# Stepwise substitutions in a nanobody against regulatory protein zeste

A lone phenylalanine stood out among the glutamates and alanines of the largely helical site examined here, on regulatory protein zeste from the tick Rhipicephalus sanguineus.

Target sequence: MAEGASTSGTRGPRVSEGQREIVLAFMEEHPQLVSRAVELGPHFTVADRRRLWQQLADALNAEGPAQKRVDMWQEWWRKAVHDARHDAAAVAEVQR

Starting nanobody (VHH): EVQLVESGGGLVQAGGSLRLSCVASGITISSTVLAWYRQPPGNERDWVATIGSSGTAYADSVKGRFTVSRDNAKNTLYLQMNSLEPEDTATYYCWDIRNRIWGQGTLVTVSS

Predicted structure:
């Protein structure tokens, strides 16, 4: 079938329910990762944020099946949050 | 009810080895993602290692010296610590990431 078509731009395995649960648990334990930058004090540095994201990415890759670089896990999270906020707003409008 | 209990900590000379255990009850450790963290005296809790379905990962500071493993028959997570250094002194905790359960910790003191 599409062996050649799938090699370029090919999506890897989907992020699993288990991986999503790890992200949520990790974010709950490390709320600094979900805070806006303006809400963070001077003691939470860019290096601290990178270190925590590396830890999360390592945990996610240890679980699998999805495997991503740190920056790709960050991009995935940003999109997941955006989609969740959009869906929640839409549901709230309907269920007023 | 889910519990994690660490053991195996103690006083050891630099260069020595210890094996920590984390015994789980109320869960099956093969069905979750487990991590070891450590908290040096007066400092924040730092990540050490994670074991999941597809493999393991280690902090750079412990790679090659520490090994995380699990024994599903004993429902126990292990941390084998070799070539210990004084900076490894900390209380070591196991964390069930998925169920958000922490153990109470076991103290490791590495003397120079």
């Amino acid at each position: 079938m599409a062996e050649g078509a799938s090699t370029s731009g090919t999506r890897g395995p989907r992020v699993s329910e288990g991986q999503r649960e790890i992200v949520l648990a990790f974010m709950e334990e490390h709320p600094q990762l979900v805070s806006r930058a303006v809400e963070l004090g001077p003691h939470f540095t860019v290096a601290d944020r990178r270190r925590l994201w590396q830890q999360l990415a390592d945990a996610l890759n240890a679980e699998g099946p999805a495997q991503k670089r740190v920056d790709m896990w960050q991009e995935w999270w940003r999109k997941a949050v955006h989609d969740a906020r959009h869906d929640a707003a839409a549901v709230a409008e309907v269920q007023r | 009810e889910v519990q994690l209990v660490e053991s195996g900590g103690g006083l050891v000379q630099a260069g020595g080895s210890l094996r920590l255990s984390c015994v789980a009850s109320g869960i099956t450790i093969s069905s979750t993602v487990l991590a070891w963290y450590r908290q040096p005296p007066g400092n924040e809790r730092d990540w050490v290692a994670t074991i999941g379905s597809s493999g393991t990962a280690y902090a750079d500071s412990v790679k090659g010296r520490f090994t995380v493993s699990r024994d599903n028959a004993k429902n126990t997570l292990y941390l084998q610590m070799n070539s210990l250094e004084p900076e490894d002194t900390a209380t070591y905790y196991c964390w069930d990431i998925r169920n958000r359960i922490w153990g109470q910790g076991t103290l490791v003191t590495v003397s120079s």

Binding outcomes rested on computed assessments of predicted structures, and nothing was measured. Residues were numbered sequentially along each chain, not by an antibody scheme. Each step made substitutions in the incumbent, the best binder up to that point.

## 1. V33A/G52T/R100S

In the starting binder, Val33 (CDR1) rested against target Ile22 and Glu63, and Gly52 (CDR2) grazed Ala62 and Glu63. Arg100 (CDR3) lay across target Ala25 and Glu28, forming a salt bridge with the latter. Swapping in V33A/G52T/R100S gave a far weaker predicted binder, and the starting design was kept.

The variant could not be placed reliably on the target. Loss of the arginine's charge pair may have contributed, but the three effects were not separable.

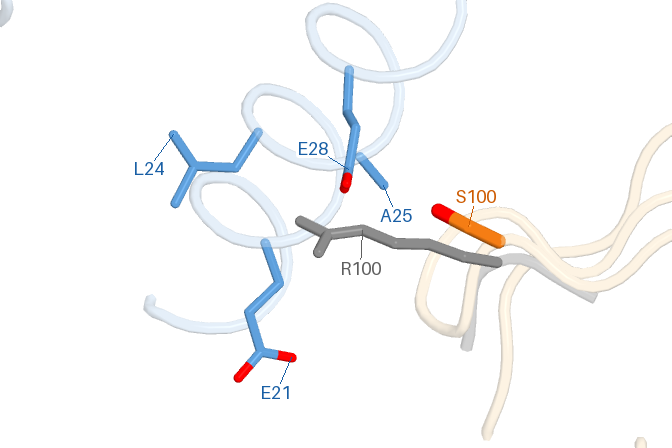
R100S overlaid on the earlier pose near target Ala25 and Glu28, with the old side chain gray, the new one orange and target residues blue. The close-ups each come from a single predicted structure, whose polar contacts are dashed; the description keeps to bonds found in a majority of the models.

## 2. S53K

Ser53 in CDR2 made a backbone hydrogen bond with target Ala62, and both touched and hydrogen-bonded to Glu63. Once S53K was made, the binder was predicted to grip more tightly, and it became the incumbent.

Lys53 kept the backbone bonds and exchanged the serine's side-chain hydrogen bond for a salt bridge with target Glu63. A positive charge facing this acidic helix end probably explained the gain.

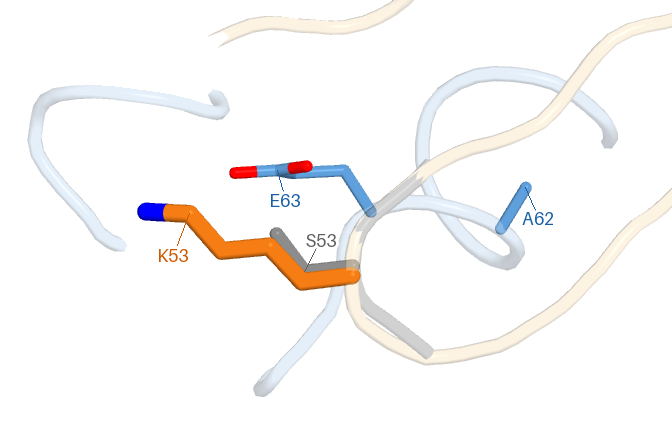
S53K beside target Ala62 and Glu63.

## 3. I97L

Ile97 in CDR3 sat against target Ile22. After I97L, the modelled binder held on more loosely than the incumbent, and isoleucine was retained.

Leu97 only brushed target Ile22, Ala25 and Ala59. The two side chains are equal in size but branch at different carbons, so shape appeared to matter at this hydrophobic patch.

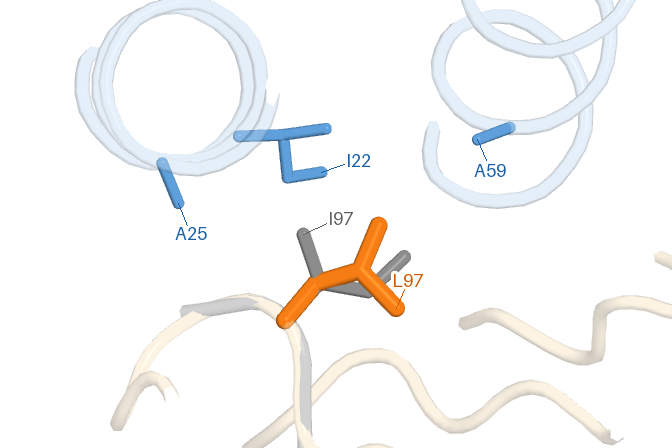
I97L with target Ile22, Ala25 and Ala59.

## 4. V33I/G52H/A57R

Binder Val33 contacted target Ile22 and Glu63, Gly52 skimmed target Ala62 and Glu63, and Ala57 (CDR2) met target Asp58. Where V33I/G52H/A57R was made, predicted affinity slipped, and the incumbent stood.

The binder adopted a different pose. Ile33 moved onto target Ala25 and Glu28, while Arg57 paired with target Glu21. His52 lay against target Leu24, Ala25 and Glu28 and hydrogen-bonded to Glu21 and Glu28. The larger side chains may not have fitted the original arrangement, and their new contacts apparently did not compensate.

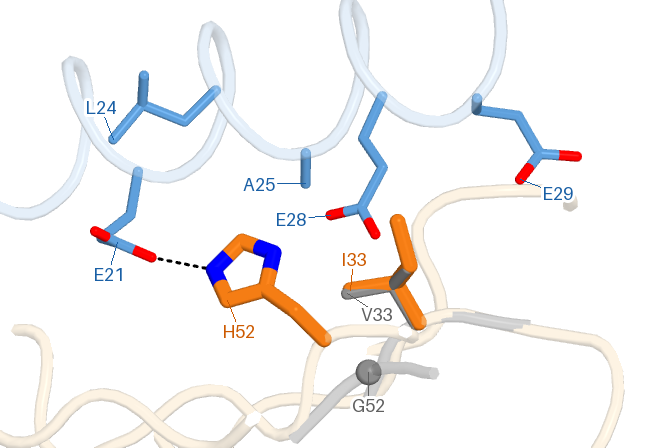
G52H and V33I near target Glu21, Leu24, Ala25 and Glu28, with the old binder overlaid on the new pose.

## 5. G55T/I97G/R100G

Gly55 in CDR2 shared a backbone hydrogen bond with target Ala62. In CDR3, Ile97 covered target Ile22, and Arg100 engaged target Ala25 and Glu28. With G55T/I97G/R100G swapped in, the binder ended up far weaker in the prediction and was set aside.

No dependable pose emerged. The two glycines removed a hydrophobic contact and a charge and probably loosened CDR3, although the threonine could also have contributed.

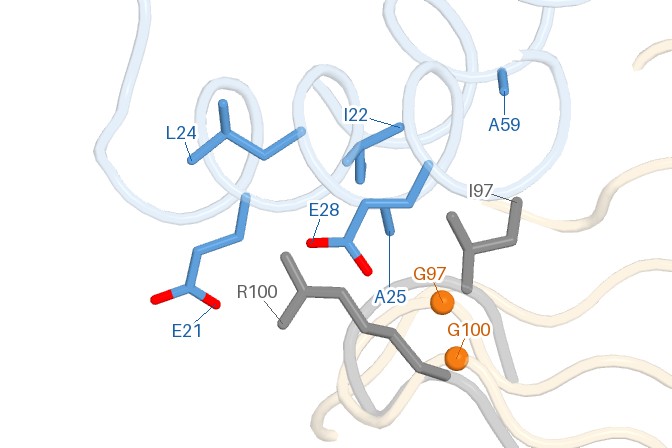
R100G and I97G overlaid on the earlier pose near target Ile22, Ala25 and Glu28.

## 6. G52F/S54V/R100I

Binder Gly52 lightly touched target Ala62 and Glu63, to which Ser54 (CDR2) was hydrogen-bonded. Arg100 lay on target Ala25 and paired with Glu28. Once G52F/S54V/R100I was made, the computed grip was far looser, and the incumbent remained.

The binding geometry was left uncertain. Plausible causes included crowding at position 52 and the replacement of two polar partners with hydrocarbon against an acidic surface.

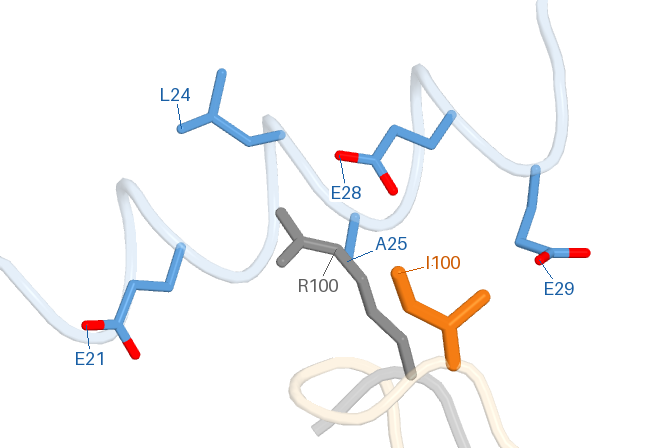
R100I overlaid on the earlier pose near target Leu24, Ala25 and Glu28.

## 7. G52M/S54W/A57S

Within CDR2, Gly52 bordered target Ala62 and Glu63, Ser54 bonded to their backbone, and Ala57 leaned on target Asp58. After G52M/S54W/A57S, the binder was expected to hold on far more loosely, and the substitutions were dropped.

Without a trustworthy pose, no new contacts could be assigned. Methionine and tryptophan together may have prevented the close approach that backbone hydrogen bonds require.

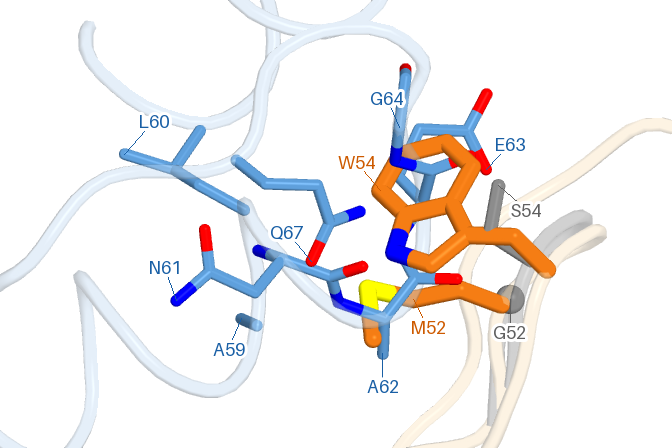
S54W and G52M overlaid on the earlier pose near target Ala59 through Gly64 and Gln67.

## 8. K53L/S54G/G55Y

Binder Lys53, Ser54 and Gly55 each bonded to the backbone of target Ala62. The first two also hydrogen-bonded to target Glu63, where the lysine added its salt bridge. Where K53L/S54G/G55Y was made, predicted affinity fell steeply, leaving the incumbent in place.

The variant found no convincing position. Backbone bonds depend on loop shape, so moving a glycine and adding a bulky ring may have disturbed them just as the lysine's charge was lost.

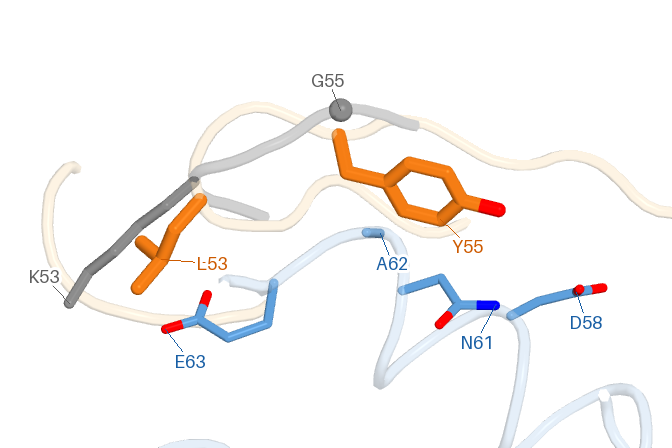
G55Y and K53L overlaid on the earlier pose near target Asp58, Asn61, Ala62 and Glu63.

## 9. V33P/G55K/W95Y

Binder Val33 touched target Ile22 and Glu63, Gly55 bonded to target Ala62, and Trp95 (CDR3) lay against target Phe26 and Glu29. Swapping in V33P/G55K/W95Y gave a stronger predicted binder, which became the incumbent.

Pro33 kept the valine's partners, Lys55 added packing against target Ala62 while preserving the backbone bond, and Tyr95 settled on target Ala25. Framework Trp47 gained target Phe26 and left Asp58, and Arg98 and Arg100 in CDR3 gained packing on target Glu21 and Leu24, respectively. Lys53 lost its salt bridge and its bond to target Ala62. A stiffer CDR1, extra positive charge or the redistributed packing could each have outweighed those losses.

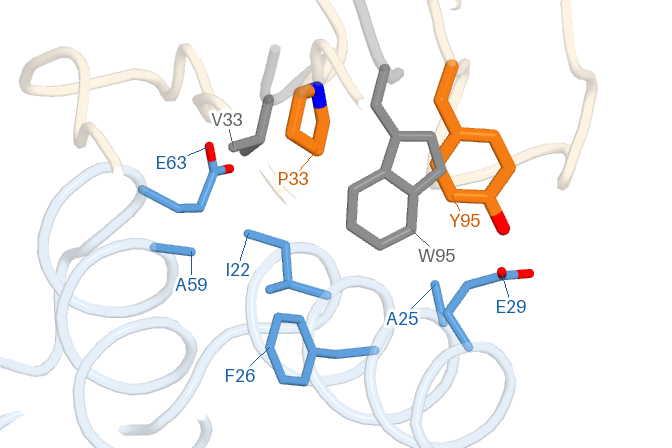
V33P and W95Y with target Ile22, Ala25, Phe26, Glu29 and Glu63.

## 10. S54R/Y95L/I97M

Binder Ser54 bonded to the backbone of target Ala62, Tyr95 rested on target Ala25, and Ile97 contacted target Glu21 and Ile22. Once S54R/Y95L/I97M was made, the binder was predicted to grip more tightly, and all three substitutions were carried forward.

Arg54 kept the backbone bond and lay against target Glu63. Met97 spanned target Ile22 and Ala25, the latter now scarcely reached by Leu95. Framework Tyr37 gained contact with target Glu29 and a hydrogen bond to His30. Pro33 exchanged target Glu63 for Gly18, and Arg100 left target Leu24. A smaller residue at position 95 may have let the framework approach, though no substitution was tested alone.

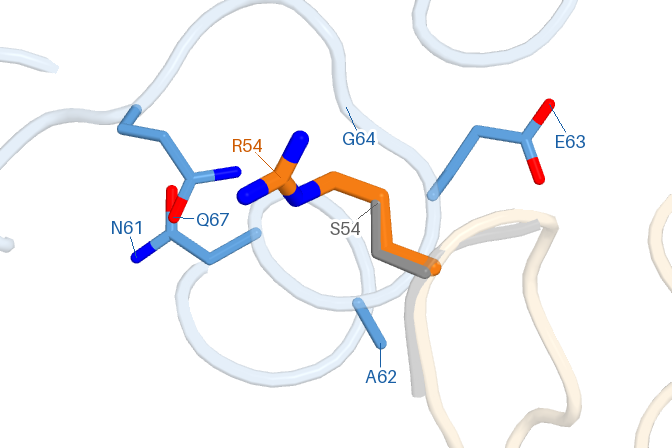
S54R with target Asn61, Ala62, Glu63, Gly64 and Gln67.

## 11. P33N/K55R/R98L

Binder Pro33 sat on target Gly18 and Ile22, Lys55 held target Ala62, and Arg98 formed a salt bridge with target Glu21. After P33N/K55R/R98L, the modelled hold was far looser, and the incumbent was kept.

The pose changed, with Asn33 on target Ala25 and Leu98 on target Ala25, Phe26 and Glu29. Arg55 touched target Leu24 and took over the pairing with Glu21. This suggested that Pro33, Arg98 or both had helped set the binder's orientation.

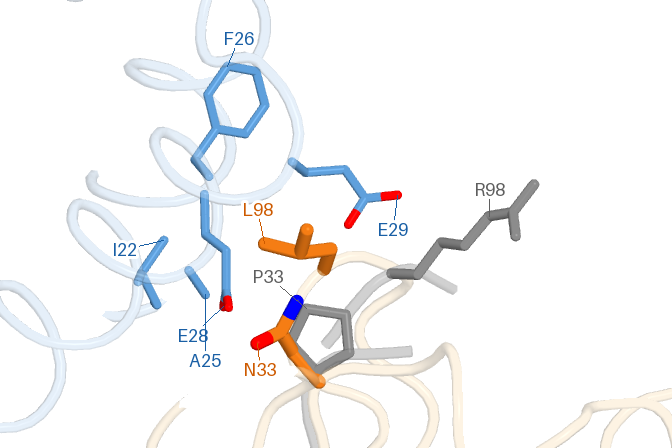
P33N and R98L near target Ala25, Phe26 and Glu29, with the old binder overlaid on the new pose.

## 12. P33R/G52K/A57K

Binder Pro33 contacted target Gly18 and Ile22, Gly52 grazed target Ala62 and Glu63, and Ala57 abutted target Asp58. Where P33R/G52K/A57K was made, computed affinity dropped sharply, and the variant was discarded.

No reliable complex was obtained. Although the site was acidic, added positive charge was not sufficient, perhaps because these positions had little room for long side chains.

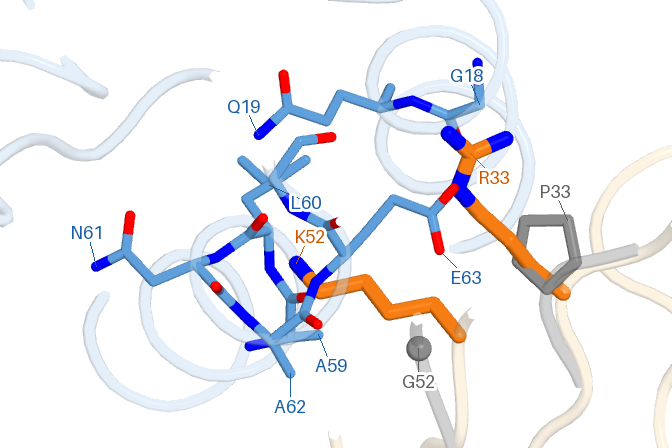
P33R and G52K overlaid on the earlier pose near target Gly18, Gln19, Ala62 and Glu63.

## 13. P33V

This step returned binder Pro33, which lay against target Gly18 and Ile22, to the starting valine. With P33V swapped in, the binder ended up far weaker in the prediction, so proline stayed.

Val33 touched target Ile22 and Glu63. Lys53 regained its salt bridge with target Glu63, and Lys55 and Arg100 gained packing on target Asn61 and Glu28, respectively. However, Tyr37 lost target Glu29 and His30, and framework Arg45 no longer pressed against target Glu29. This single substitution isolated the value of proline in the incumbent, where it probably seated the binder so that the framework could engage.

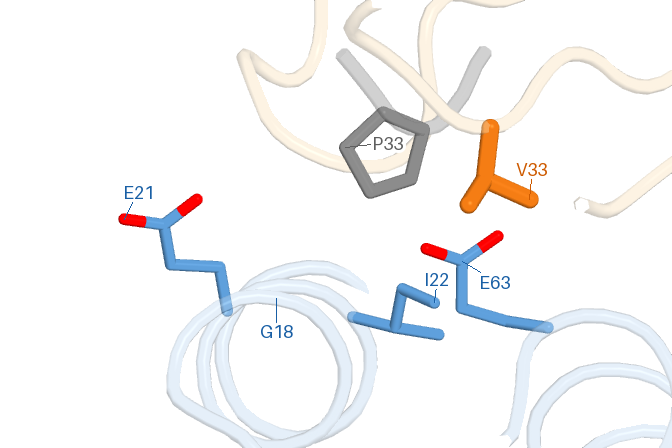
P33V with target Gly18, Glu21, Ile22 and Glu63.

## 14. K53S/R54G/L95W

Binder Lys53 and Arg54 both lay against target Glu63 and made backbone bonds to Glu63 and Ala62, respectively. Leu95 just reached target Ala25. Once K53S/R54G/L95W was made, the predicted grip was far looser, and the incumbent stood.

Ser53 still hydrogen-bonded to target Glu63, but Gly54 made no persistent contact. Trp95 covered target Ala25, Phe26 and Glu29, and Trp47 regained target Asp58. Meanwhile, Tyr37 lost target Glu29 and His30, and Pro33 left target Gly18. The large ring may have displaced the framework, although the removal of two positive charges was also a plausible cause.

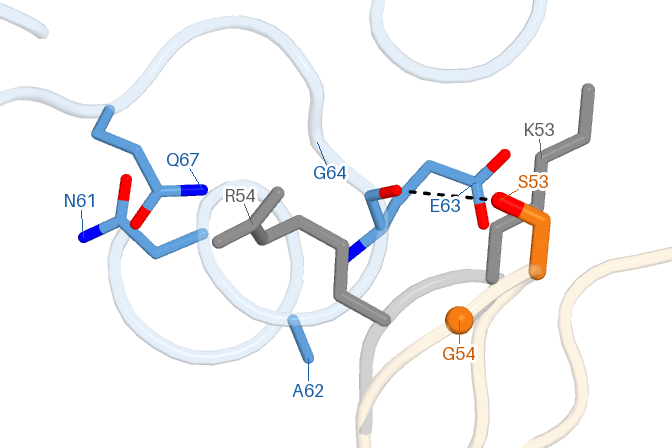
R54G and K53S with target Asn61, Ala62, Glu63 and Gly64.

## 15. R100K

Binder Arg100 rested on target Ala25 and formed a salt bridge with Glu28. After R100K, the binder was predicted to hold on about as tightly as the incumbent, which was retained.

Lys100 preserved the salt bridge and leaned on target Leu24 instead of Ala25. The position appeared to need a long, positive side chain more than arginine specifically.

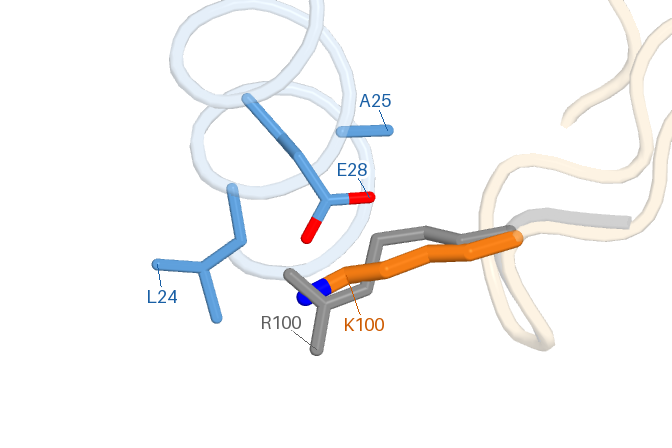
R100K with target Leu24, Ala25 and Glu28.

## 16. P33A/A57Y/L95I

Binder Pro33 met target Gly18 and Ile22, Ala57 touched target Asp58, and Leu95 brushed target Ala25. Where P33A/A57Y/L95I was made, predicted affinity fell far below that of the incumbent, which remained.

The variant's placement was unresolved. Losing proline was a likely contributor, given step 13, and tyrosine may also have crowded target Asp58.

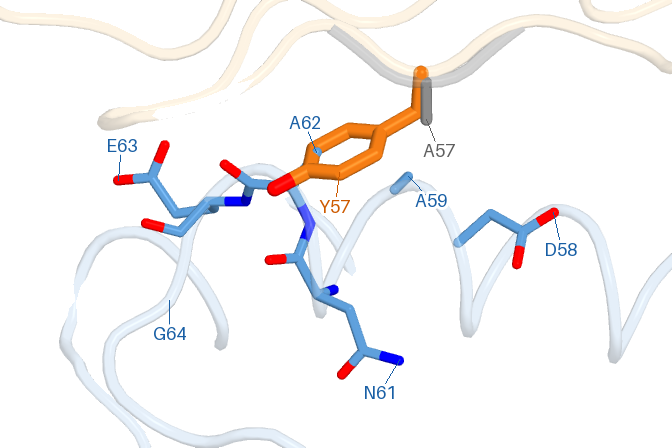
A57Y overlaid on the earlier pose near target Asp58, Ala59, Asn61 and Ala62.

## Final design

The best design came from step 10. It carried V33P/S53K/S54R/G55K/W95L/I97M and was predicted to bind far better than the starting nanobody, with a confidently modelled interface.

Final sequence: EVQLVESGGGLVQAGGSLRLSCVASGITISSTPLAWYRQPPGNERDWVATIGKRKTAYADSVKGRFTVSRDNAKNTLYLQMNSLEPEDTATYYCLDMRNRIWGQGTLVTVSS

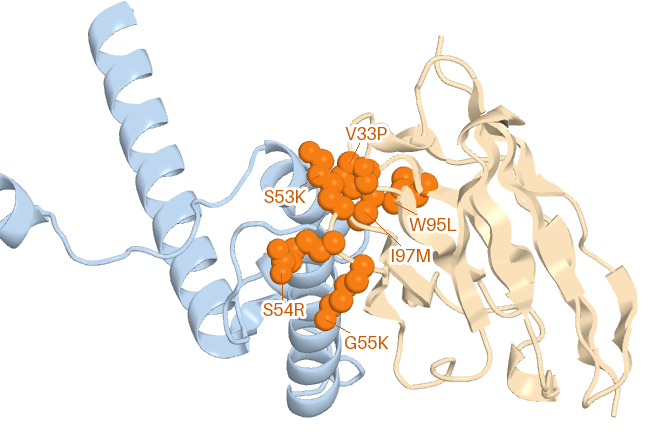
The final complex, with the target pale blue, the binder pale orange and side chains that differ from the start shown as orange spheres.

## What the target wanted from a binder

The predictions favored hydrophobic contact near the center of the site and positive charge at its acidic edges. Binder Pro33, against target Gly18 and Ile22, had the strongest individual support. Position 97 suited a hydrophobic side chain that reached target Ile22: isoleucine outperformed leucine, and methionine served in the best design. Arg98 paired with target Glu21, and either arginine or lysine at position 100 paired with target Glu28.

In CDR2, the predictions favored basic residues at positions 53 to 55, with backbone hydrogen bonds to target Ala62 and Glu63. The framework also carried the interface, with Trp47 on target Phe26 and Gln55, Tyr37 bonded to target His30, and Tyr37, Arg45 and Trp102 around target Glu29. Leucine at position 95 was compatible with that arrangement.

The predictions disfavored replacing binder Pro33. They also went against every variant that enlarged Gly52 or Ala57 or removed the charge at position 98 or 100, although those substitutions were only tested alongside others.